Side-chain changes in an antibody against a bacterial HPr domain-containing protein

The surface this antibody Fv covers on its target, a bacterial HPr domain-containing protein, is largely helical. One helical stretch presents a greasy patch of valine, leucine and cysteine, with serines alongside. Another contributes an alanine, an arginine and a glycine, and a nearby strand adds a glutamate. Every structure and binding outcome here comes from prediction, and none is measured.

Target sequence: MSAAPTVEKQFTVRSELGLHARPAGRLASIAGRFECEITLGRGDEWVSGSSVLSILCLAAIQGTTLRVRAIGADAEQAVMELGALIESEDDEANSGSA

Starting antibody: VH: QVQLQESGPGLVKPSETLSLTCTVSGGSISSSYYLWGWIRQPPGKGLEWIGSILEGVLPFYNPSLKSRVTISVDTSKNQFSLKMNSMTAADTAVYYCARIEIIVPRGSGATLFASLDYWGQGTLVTVSS VL: QSALTQPPSVSGAPGQRVAISCTGSSANIGGENYIHWYQQLPRTAPKLLIYGNDKRASGVPDRFSGSQSGTSASLVITGLQPEDEADYFCQSLEISSGIDVFGTGTKVTVL

The predicted pose of the binder on its target:
């Protein structure tokens, strides 16, 4: 059987501070919970979604379009959860939803 | 000017826990582009990285020490701390805290580098019964 | 665990050139990985000397230079002076793991 499914979707960074240390750490932590290989892309630059320092290498500011790519058993769920985090406004969690 | 200062006991009994604090002055401990590290040096020997922390992120630890080391940040006091359990005579060393500056070079694929640009003066910790 | 290997000592007369090697693996040196160098004078804390393979830290004389090729890096001191007698350490960060590694250290003696 060929490799497990590949899922890739685009998301927009919403945080005014961009993908700074806190959201990068949350992304890496959540990525580590899934049974798939996760990478984040900005243009042609792709990095491991499991490495905080690698995510910081993207230097993604507010409004940056990122691609989330996942290969493995839970790839669809992984992409959706990581995408939601990328598009969240971190320090204002729950402020906009109420 | 950023300055780092270690504080804590100079003498620890075997099997006990070392607790050190590094106070940062002249700059903020909060940043996406600074890690805060602990390094030790046994007398007459080389430098050994213990671990580093990026504010708001889980710490990174030397795999050989990971089981007994905890590093934490207190942003309200502008401090970071080291706890090391189960101390032995082999842990006798000068302990340094340091700031690690992260630089993301332009025009180089997705990469970064990190250097220890400010160091504390060091504090000798002796493990003796 | 990864290691960065340096010669235990090098020596030179005043005015001469000395070179210190730092050898590792591709996980430590080369490609996207950078080497930094520290000078440690007797009974003092280390001080950043060279960062990013070849950039001098503020206040560092131009007789200190760094380079990297393959899985090896080099610190060169030209015009060696008595005050250069110290221990020198290389260091790199493995980006994917966040693991930081220092070299074994080199004592420079000025004859």
């Amino acid at each position: 059987m060929s490799a497990a499914p590949t899922v890739e979707k685009q998301f927009t960074v919403r945080s005014e501070l961009g993908l700074h240390a806190r959201p990068a750490g949350r992304l890496a932590s959540i990525a580590g919970r899934f049974e798939c290989e996760i990478t984040l892309g900005r243009g042609d630059e792709w990095v491991s979604g499991s490495s905080v320092l690698s995510i910081l290498c993207l230097a993604a500011i507010q409004g940056t379009t990122l691609r989330v790519r996942a290969i493995g058993a839970d790839a669809e769920q992984a992409v959706m959860e990581l995408g939601a985090l990328i598009e969240s406004e971190d320090d204002e969690a729950n402020s906009g939803s109420a | 000017q950023v300055q780092l200062q270690e504080s804590g006991p100079g003498l620890v009994k075997p099997s006990e826990t070392l607790s050190l604090t590094c106070t940062v002055s002249g700059g903020s401990i909060s940043s996406s582009y600074y890690l805060w590290g602990w390094i030790r040096q046994p007398p007459g020997k080389g430098l050994e990285w213990i671990g580093s922390i990026l504010e708001g992120v889980l710490p990174f630890y030397n795999p050989s020490l990971k089981s007994r080391v905890t590093i934490s940040v207190d942003t309200s006091k502008n401090q970071f701390s080291l706890k090391m359990n189960s101390m032995t005579a082999a842990d006798t060393a000068v302990y340094y805290c340091a700031r690690i500056e992260i630089i993301v070079p332009r025009g180089s694929g997705a990469t970064l580098f990190a250097s220890l640009d400010y160091w504390g003066q060091g504090t000798l910790v002796t493990v003796s019964s | 665990q990864s290691a960065l290997t340096q010669p235990p000592s090098v020596s030179g007369a005043p005015g001469q050139r000395v070179a210190i090697s730092c050898t590792g693996s591709s996980a430590n040196i080369g490609g996207e990985n950078y080497i930094h160098w520290y000078q440690q004078l007797p009974r003092t804390a280390p001080k950043l000397l060279i960062y990013g393979n070849d950039k001098r830290a503020s206040g560092v004389p131009d007789r200190f230079s760094g380079s990297q090729s393959g899985t090896s890096a080099s610190l060169v001191i030209t015009g060696l002076q008595p005050e250069d007698e110290a221990d020198y350490f290389c260091q790199s960060l493995e980006i994917s793991s966040g693991i930081d590694v220092f070299g074994t250290g080199t004592k420079v003696t000025v004859l």

Antibody residues carry the prefix HC (heavy chain) or LC (light chain) and are numbered sequentially along each chain. Residues without a prefix belong to the target. At the outset, HC Phe60, HC Leu112, LC Leu93 and LC Ile95 gather around Leu53, while CDR-H1 and CDR-H2 cover the region around Ala21. Each mutant is built on and compared with the working design, the best one so far.

1. Following HC p.Thr111Leu/LC p.Ser96Val, predicted binding is reduced. In the starting design, HC Thr111 in CDR-H3 grazes Cys57, and LC Ser96 in CDR-L3 makes a backbone hydrogen bond to Ser51. Both mutations replace a hydroxyl-bearing side chain with a hydrophobic one, which may suit the serine-lined edge poorly. The mutant cannot be placed reliably on the target, so that remains a guess.

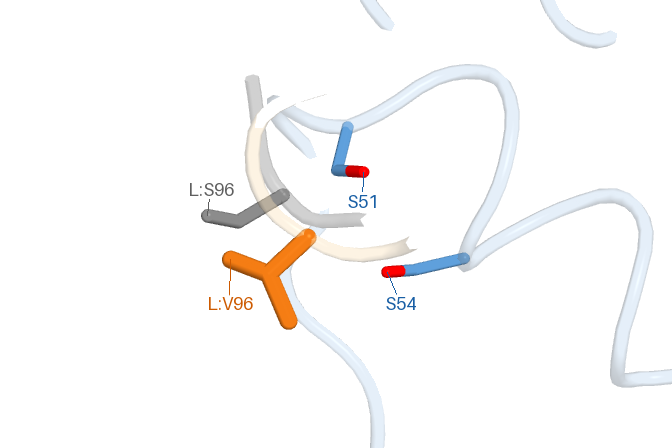
LC p.Ser96Val is shown near Ser51 and Ser54, with the old side chain gray, the new one orange and target residues blue. In every panel, a dashed line is a polar contact in that particular model; the text goes by what most predictions agree on, which may be fewer bonds.

2. Under HC p.Ile102Asp/HC p.Thr111Asp/LC p.Leu93Ile, the interface is expected to weaken. HC Ile102 and HC Thr111 lightly touch Leu53 and Cys57 respectively, and LC Leu93 rests against Leu53. No dependable arrangement emerges for the mutant. Carboxylates are costly to strip of water, so aspartates beside a greasy patch are plausible culprits, though the light-chain change may also contribute.

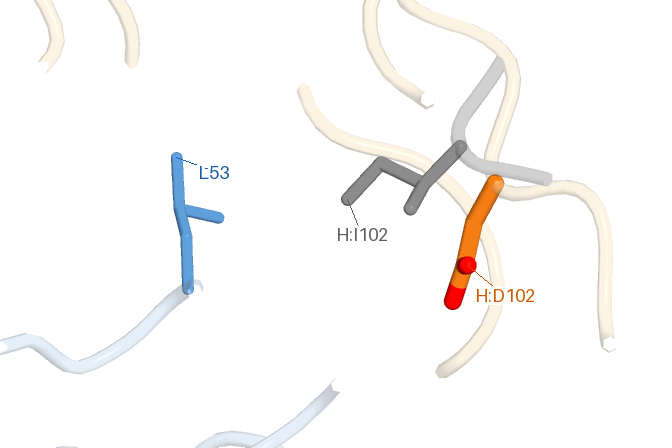
HC p.Ile102Asp appears beside Leu53, with the mutant overlaid on the earlier design's pose.

3. The HC p.Leu112Ile/LC p.Leu93Met variant shows poorer predicted binding. Both original leucines press against Leu53, and HC Leu112 also meets Cys57. Isoleucine branches closer to the backbone, while methionine is longer and more flexible. The new contacts are uncertain, but the result suggests that shape matters here as well as hydrophobicity.

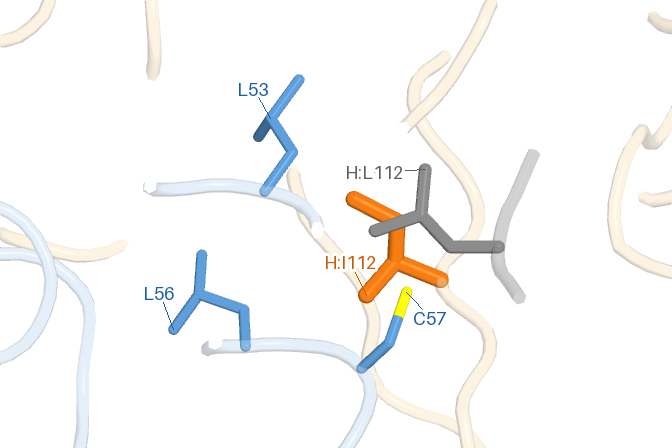
HC p.Leu112Ile is shown with Leu53, Leu56 and Cys57.

4. Following HC p.Phe60Glu/LC p.Ile95Leu, computed binding is reduced. The ring of HC Phe60 in CDR-H2 lies against Leu53, and LC Ile95 spans Leu53 and Cys57. Exchanging a ring for a charge probably removes useful nonpolar cover, but the mutant yields no trustworthy complex and the two effects cannot be separated.

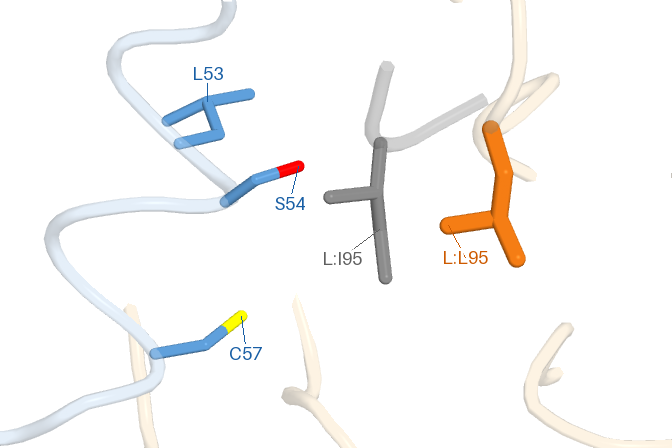
LC p.Ile95Leu is overlaid on the earlier design's pose, next to Leu53, Ser54 and Cys57.

5. Under LC p.Glu32Arg/LC p.Ser96Asn, the interface is predicted to strengthen. LC Asn96 keeps the backbone hydrogen bond to Ser51 and adds a hydrogen bond to Ser54. An amide reaches farther than serine's hydroxyl and can both donate and accept, which may suit this polar edge. LC position 32, in CDR-L1, has no consistent target contact with either residue at this stage, though its charge reversal could still matter. Both mutations enter the working design.

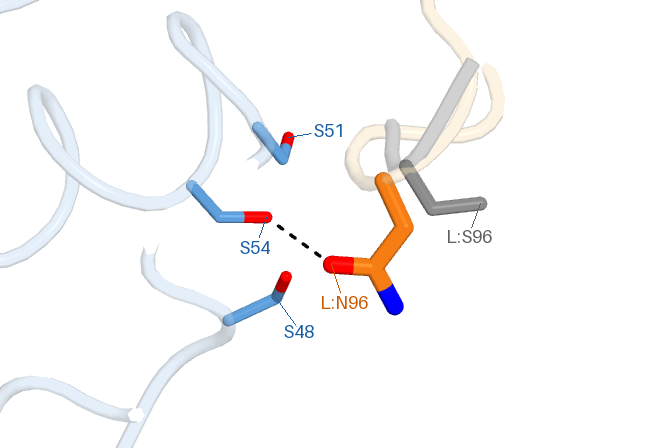
LC p.Ser96Asn is shown with Ser48, Ser51 and Ser54.

6. The HC p.Val104Leu/HC p.Leu112Pro/LC p.Asn96His variant shows much poorer predicted binding. HC Val104 and HC Leu112 both sit against Cys57 in the working design, the latter also against Leu53. Proline shortens the hydrophobic reach and constrains the backbone, while histidine may fail to reproduce the bond to Ser54. Without a credible model of the complex, any of the three could be responsible.

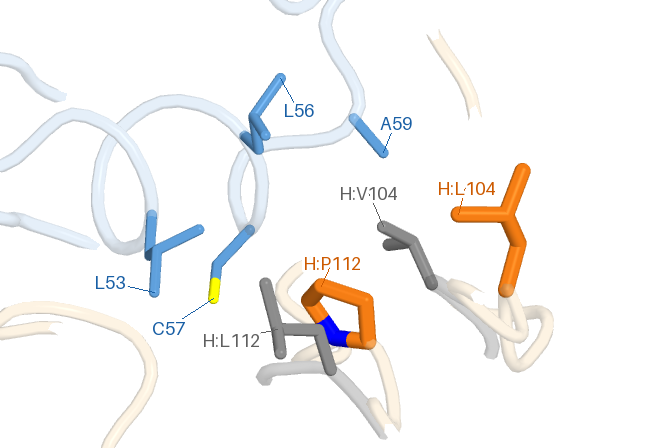
HC p.Val104Leu/HC p.Leu112Pro is overlaid on the earlier design's pose, with Leu53, Leu56, Cys57 and Ala59.

7. Following HC p.Gly109Tyr/LC p.Ile95Val, modelled binding is reduced. HC Gly109 in CDR-H3 only skims Glu45 and Cys57, whereas the tyrosine lies against Arg42 and hydrogen-bonds to it. LC Val95 still meets Leu53, Ser54 and Cys57 but loses the backbone hydrogen bond that the isoleucine makes to Ser51. The light-chain loss may outweigh the new heavy-chain contact.

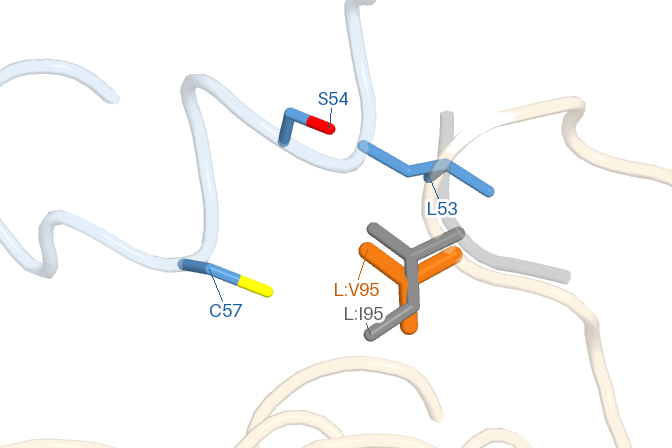
LC p.Ile95Val is shown with Leu53, Ser54 and Cys57.

8. Under HC p.Phe60Leu/HC p.Gly109Pro, the predicted interface becomes weaker. Leucine offers Leu53 less surface than the phenylalanine ring does, and proline stiffens CDR-H3 where a flexible glycine passes Glu45 and Cys57. Either could spoil the fit, but how this mutant sits on the target is unresolved.

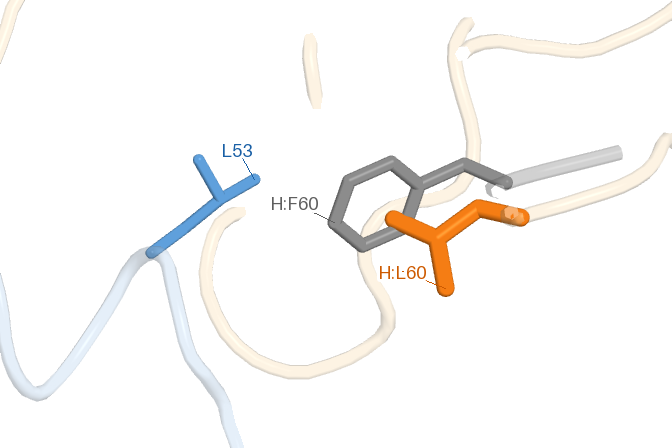
HC p.Phe60Leu appears beside Leu53.

9. The HC p.Val104Ile/HC p.Gly109Tyr/HC p.Thr111Arg variant shows much better predicted binding. HC Tyr109 now lies against Arg42, Glu45 and Leu58, a surface that glycine has no side chain to cover. HC Ile104 maintains the contact with Cys57, which HC Arg111, like the threonine, only brushes. HC Ser32 also trades a hydrogen bond to His20 for one to the Ala21 backbone. The broad tyrosine ring is a tempting explanation, but it is also present in mutant 7, so the credit belongs to the combination. All three mutations are carried forward.

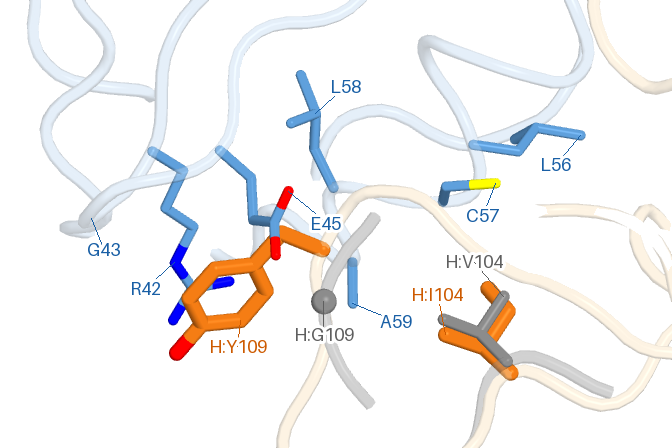
HC p.Val104Ile/HC p.Gly109Tyr is shown near Arg42, Glu45, Cys57 and Leu58, with the old antibody overlaid on the new pose.

10. Following HC p.Ala110Pro, predicted binding is reduced. The alanine contacts Glu45, and the proline reaches Val47 and Cys57 as well. Elsewhere, however, HC Ile104 leaves Cys57 and HC Ser32 loses its bond to the Ala21 backbone. The rigid ring seems to gain local contact at the expense of the wider fit.

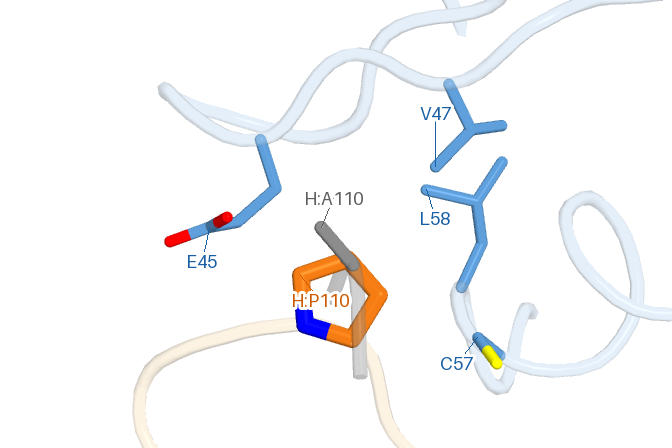
HC p.Ala110Pro is shown with Glu45, Val47, Cys57 and Leu58.

11. Under HC p.Val57Phe/LC p.Asn96Phe, the interface is expected to become far weaker. HC Val57 in CDR-H2 nestles among Ala21, Gly25 and Val52, where a phenyl ring may be too bulky. LC Asn96 bonds to Ser51 and Ser54, and phenylalanine has no polar side-chain group to offer them. Both explanations are tentative, since the mutant finds no convincing placement.

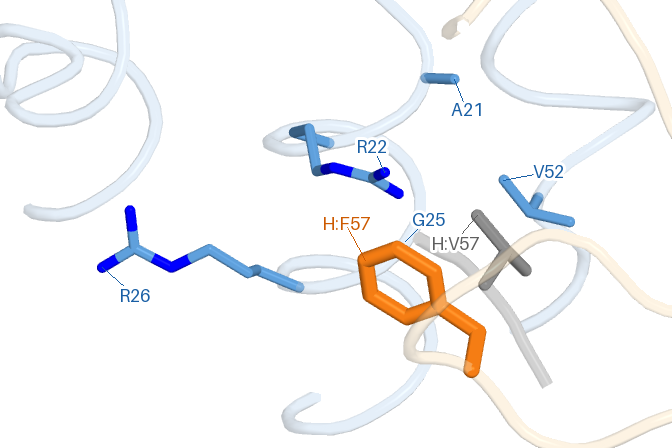
HC p.Val57Phe is shown with Ala21, Arg22, Gly25, Arg26 and Val52.

12. The HC p.Ser32Asp variant shows better computed binding. In CDR-H1, the serine touches Ala21 and hydrogen-bonds to its backbone. The aspartate gives up that bond but rests against both His20 and Ala21, while HC Leu58 gains contact with Val52. A carboxylate can be a favorable neighbor for histidine, although no salt bridge appears, so the benefit may come from closer seating. This mutant becomes the working design.

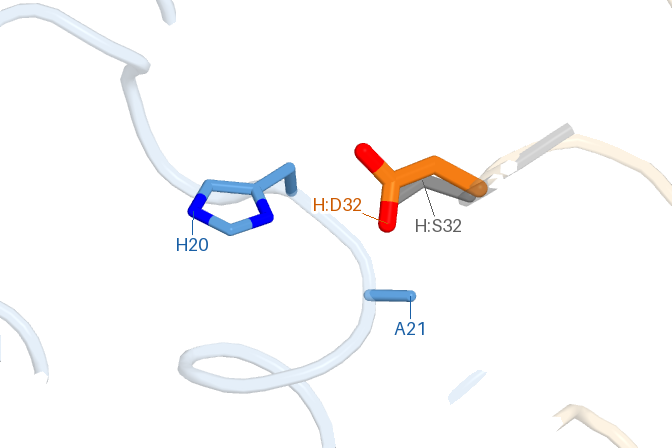
HC p.Ser32Asp appears beside His20 and Ala21.

13. Following HC p.Ala110Pro/LC p.Leu93Ile/LC p.Ile95Val, predicted binding is greatly reduced. The antibody shifts on the target. LC Ile93 still meets Leu53, but LC Val95 loses that residue and makes its backbone bond to Ser54 instead of Ser51, and HC Pro110 leaves Glu45. HC Asp32 and HC Val57 part from Ala21. New contacts, including a salt bridge from HC Asp32 to Arg22, apparently fail to compensate.

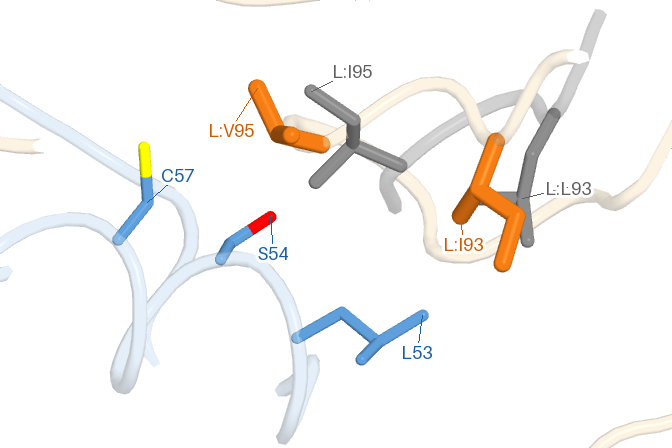
LC p.Leu93Ile/LC p.Ile95Val is shown with Leu53, Ser54 and Cys57.

14. Under HC p.Pro105Thr, the modelled interface becomes far weaker. Neither residue makes lasting contact with the target, yet HC Ile104 loses Cys57 and HC Tyr109 loses Arg42 and Leu58. HC Arg106 gains a salt bridge to Glu45 but also approaches the like-charged Arg42. This proline probably holds CDR-H3 in a shape that presents its neighbors to the target.

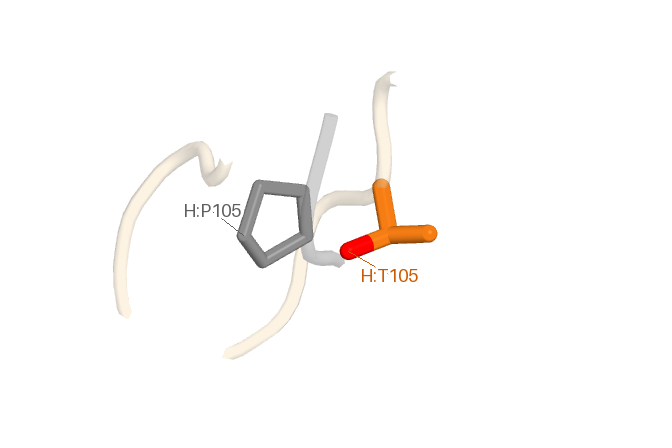
HC p.Pro105Thr is shown, with no target residue near enough to draw.

15. The LC p.Gly31Ser/LC p.Leu93Ile/LC p.Ser97Thr variant shows much poorer predicted binding. Of the original residues, only LC Leu93 steadily touches the target, at Leu53. Altered branching there, or changed loop shapes in CDR-L1 and CDR-L3, could be to blame. The mutant's position is too uncertain for contacts to settle the question.

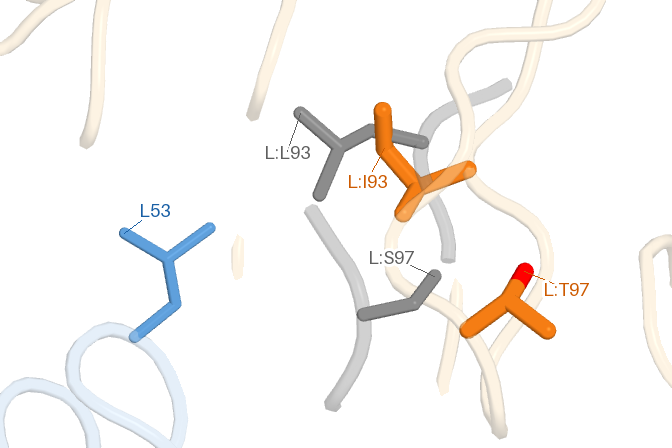
LC p.Leu93Ile/LC p.Ser97Thr is overlaid on the earlier design's pose, with Leu53 drawn.

16. Following HC p.Glu55Phe/LC p.Asp54Ser/LC p.Ile95Val, computed binding falls sharply. HC Glu55, salt-bridged to Arg22 at the start, by now only grazes it, and the phenylalanine merely brushes Ala21. LC position 54, in CDR-L2, engages the target in neither form. The shorter LC Val95 loses Cys57, while HC Leu58 leaves Val52 and HC Ala110 leaves Glu45. Thinner packing and the loss of a negative charge near Arg22 may both contribute.

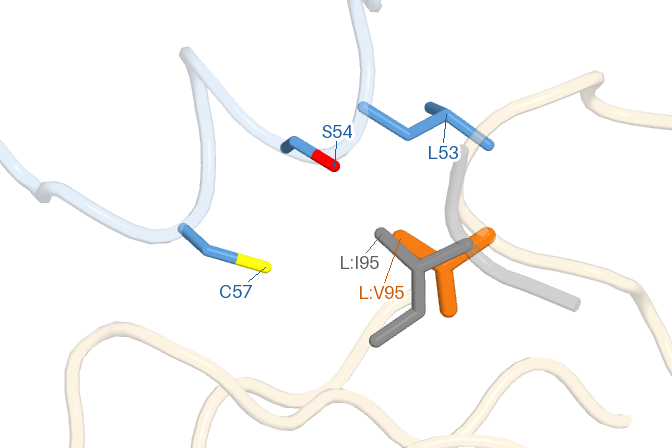
LC p.Ile95Val appears with Leu53, Ser54 and Cys57.

17. Under HC p.Ala110Pro/LC p.Leu93Ile/LC p.Ser97Thr, the interface is predicted to weaken greatly. As in mutant 10, HC Pro110 adds Val47 and Cys57 while HC Ile104 loses Cys57. LC Ile93 retains Leu53, and LC Thr97 just reaches Ser51. HC Val57 slides from Ala21 to Gly25, and HC Leu58 leaves Val52. The proline probably accounts for part of the drop, with the light-chain changes perhaps further disturbing the fit.

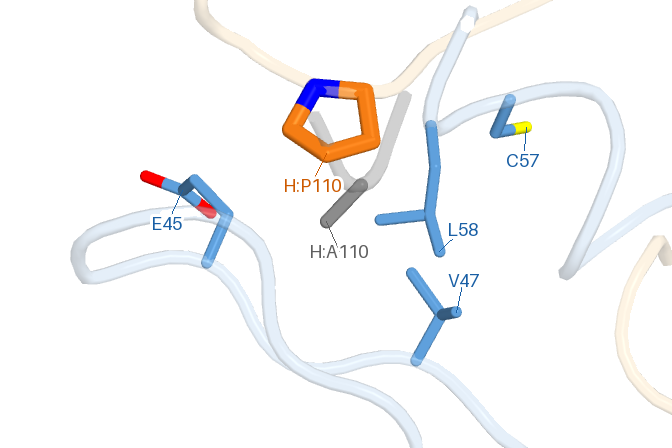
HC p.Ala110Pro appears with Glu45, Val47, Cys57 and Leu58.

The best design overall is mutant 12, which carries HC p.Ser32Asp/HC p.Val104Ile/HC p.Gly109Tyr/HC p.Thr111Arg/LC p.Glu32Arg/LC p.Ser96Asn. Its predicted binding is far better than that of the starting antibody. Its interface, modelled with moderate confidence, also shows LC Arg32 hydrogen-bonding to Ser54.

Final antibody: VH: QVQLQESGPGLVKPSETLSLTCTVSGGSISSDYYLWGWIRQPPGKGLEWIGSILEGVLPFYNPSLKSRVTISVDTSKNQFSLKMNSMTAADTAVYYCARIEIIIPRGSYARLFASLDYWGQGTLVTVSS VL: QSALTQPPSVSGAPGQRVAISCTGSSANIGGRNYIHWYQQLPRTAPKLLIYGNDKRASGVPDRFSGSQSGTSASLVITGLQPEDEADYFCQSLEINSGIDVFGTGTKVTVL

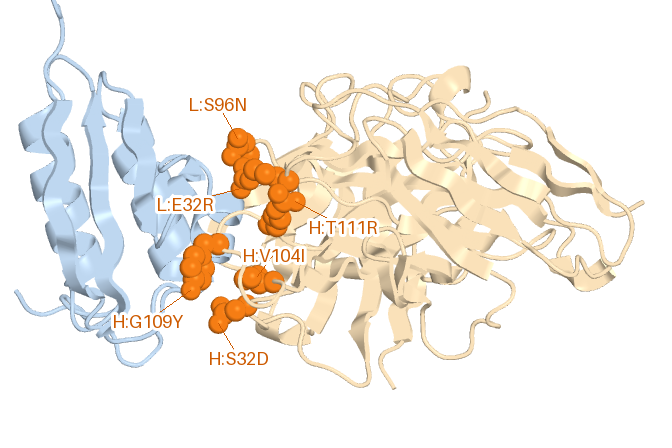
The whole final complex is shown with the target pale blue, the antibody pale orange and side chains that differ from the start as orange spheres.

The predictions favor a closely fitted hydrophobic cover over Leu53 and Cys57, made of aromatic HC Phe60 and aliphatic HC Ile104, HC Leu112, LC Leu93 and LC Ile95. Around it, they favor an amide at LC Asn96 for the target's serines, a broad ring at HC Tyr109 against Arg42, Glu45 and Leu58, compact HC Val57 near Ala21, and HC Asp32 beside His20. Of the retained mutations, only that aspartate is tested alone.

They also favor preserving the shape of CDR-H3 by keeping HC Pro105 and avoiding proline in place of HC Ala110. On the less direct evidence of combined mutations, they disfavor acidic residues against the greasy patch, phenylalanine at the edge positions tried, and even conservative changes to the length or branching of HC Leu112, LC Leu93 and LC Ile95.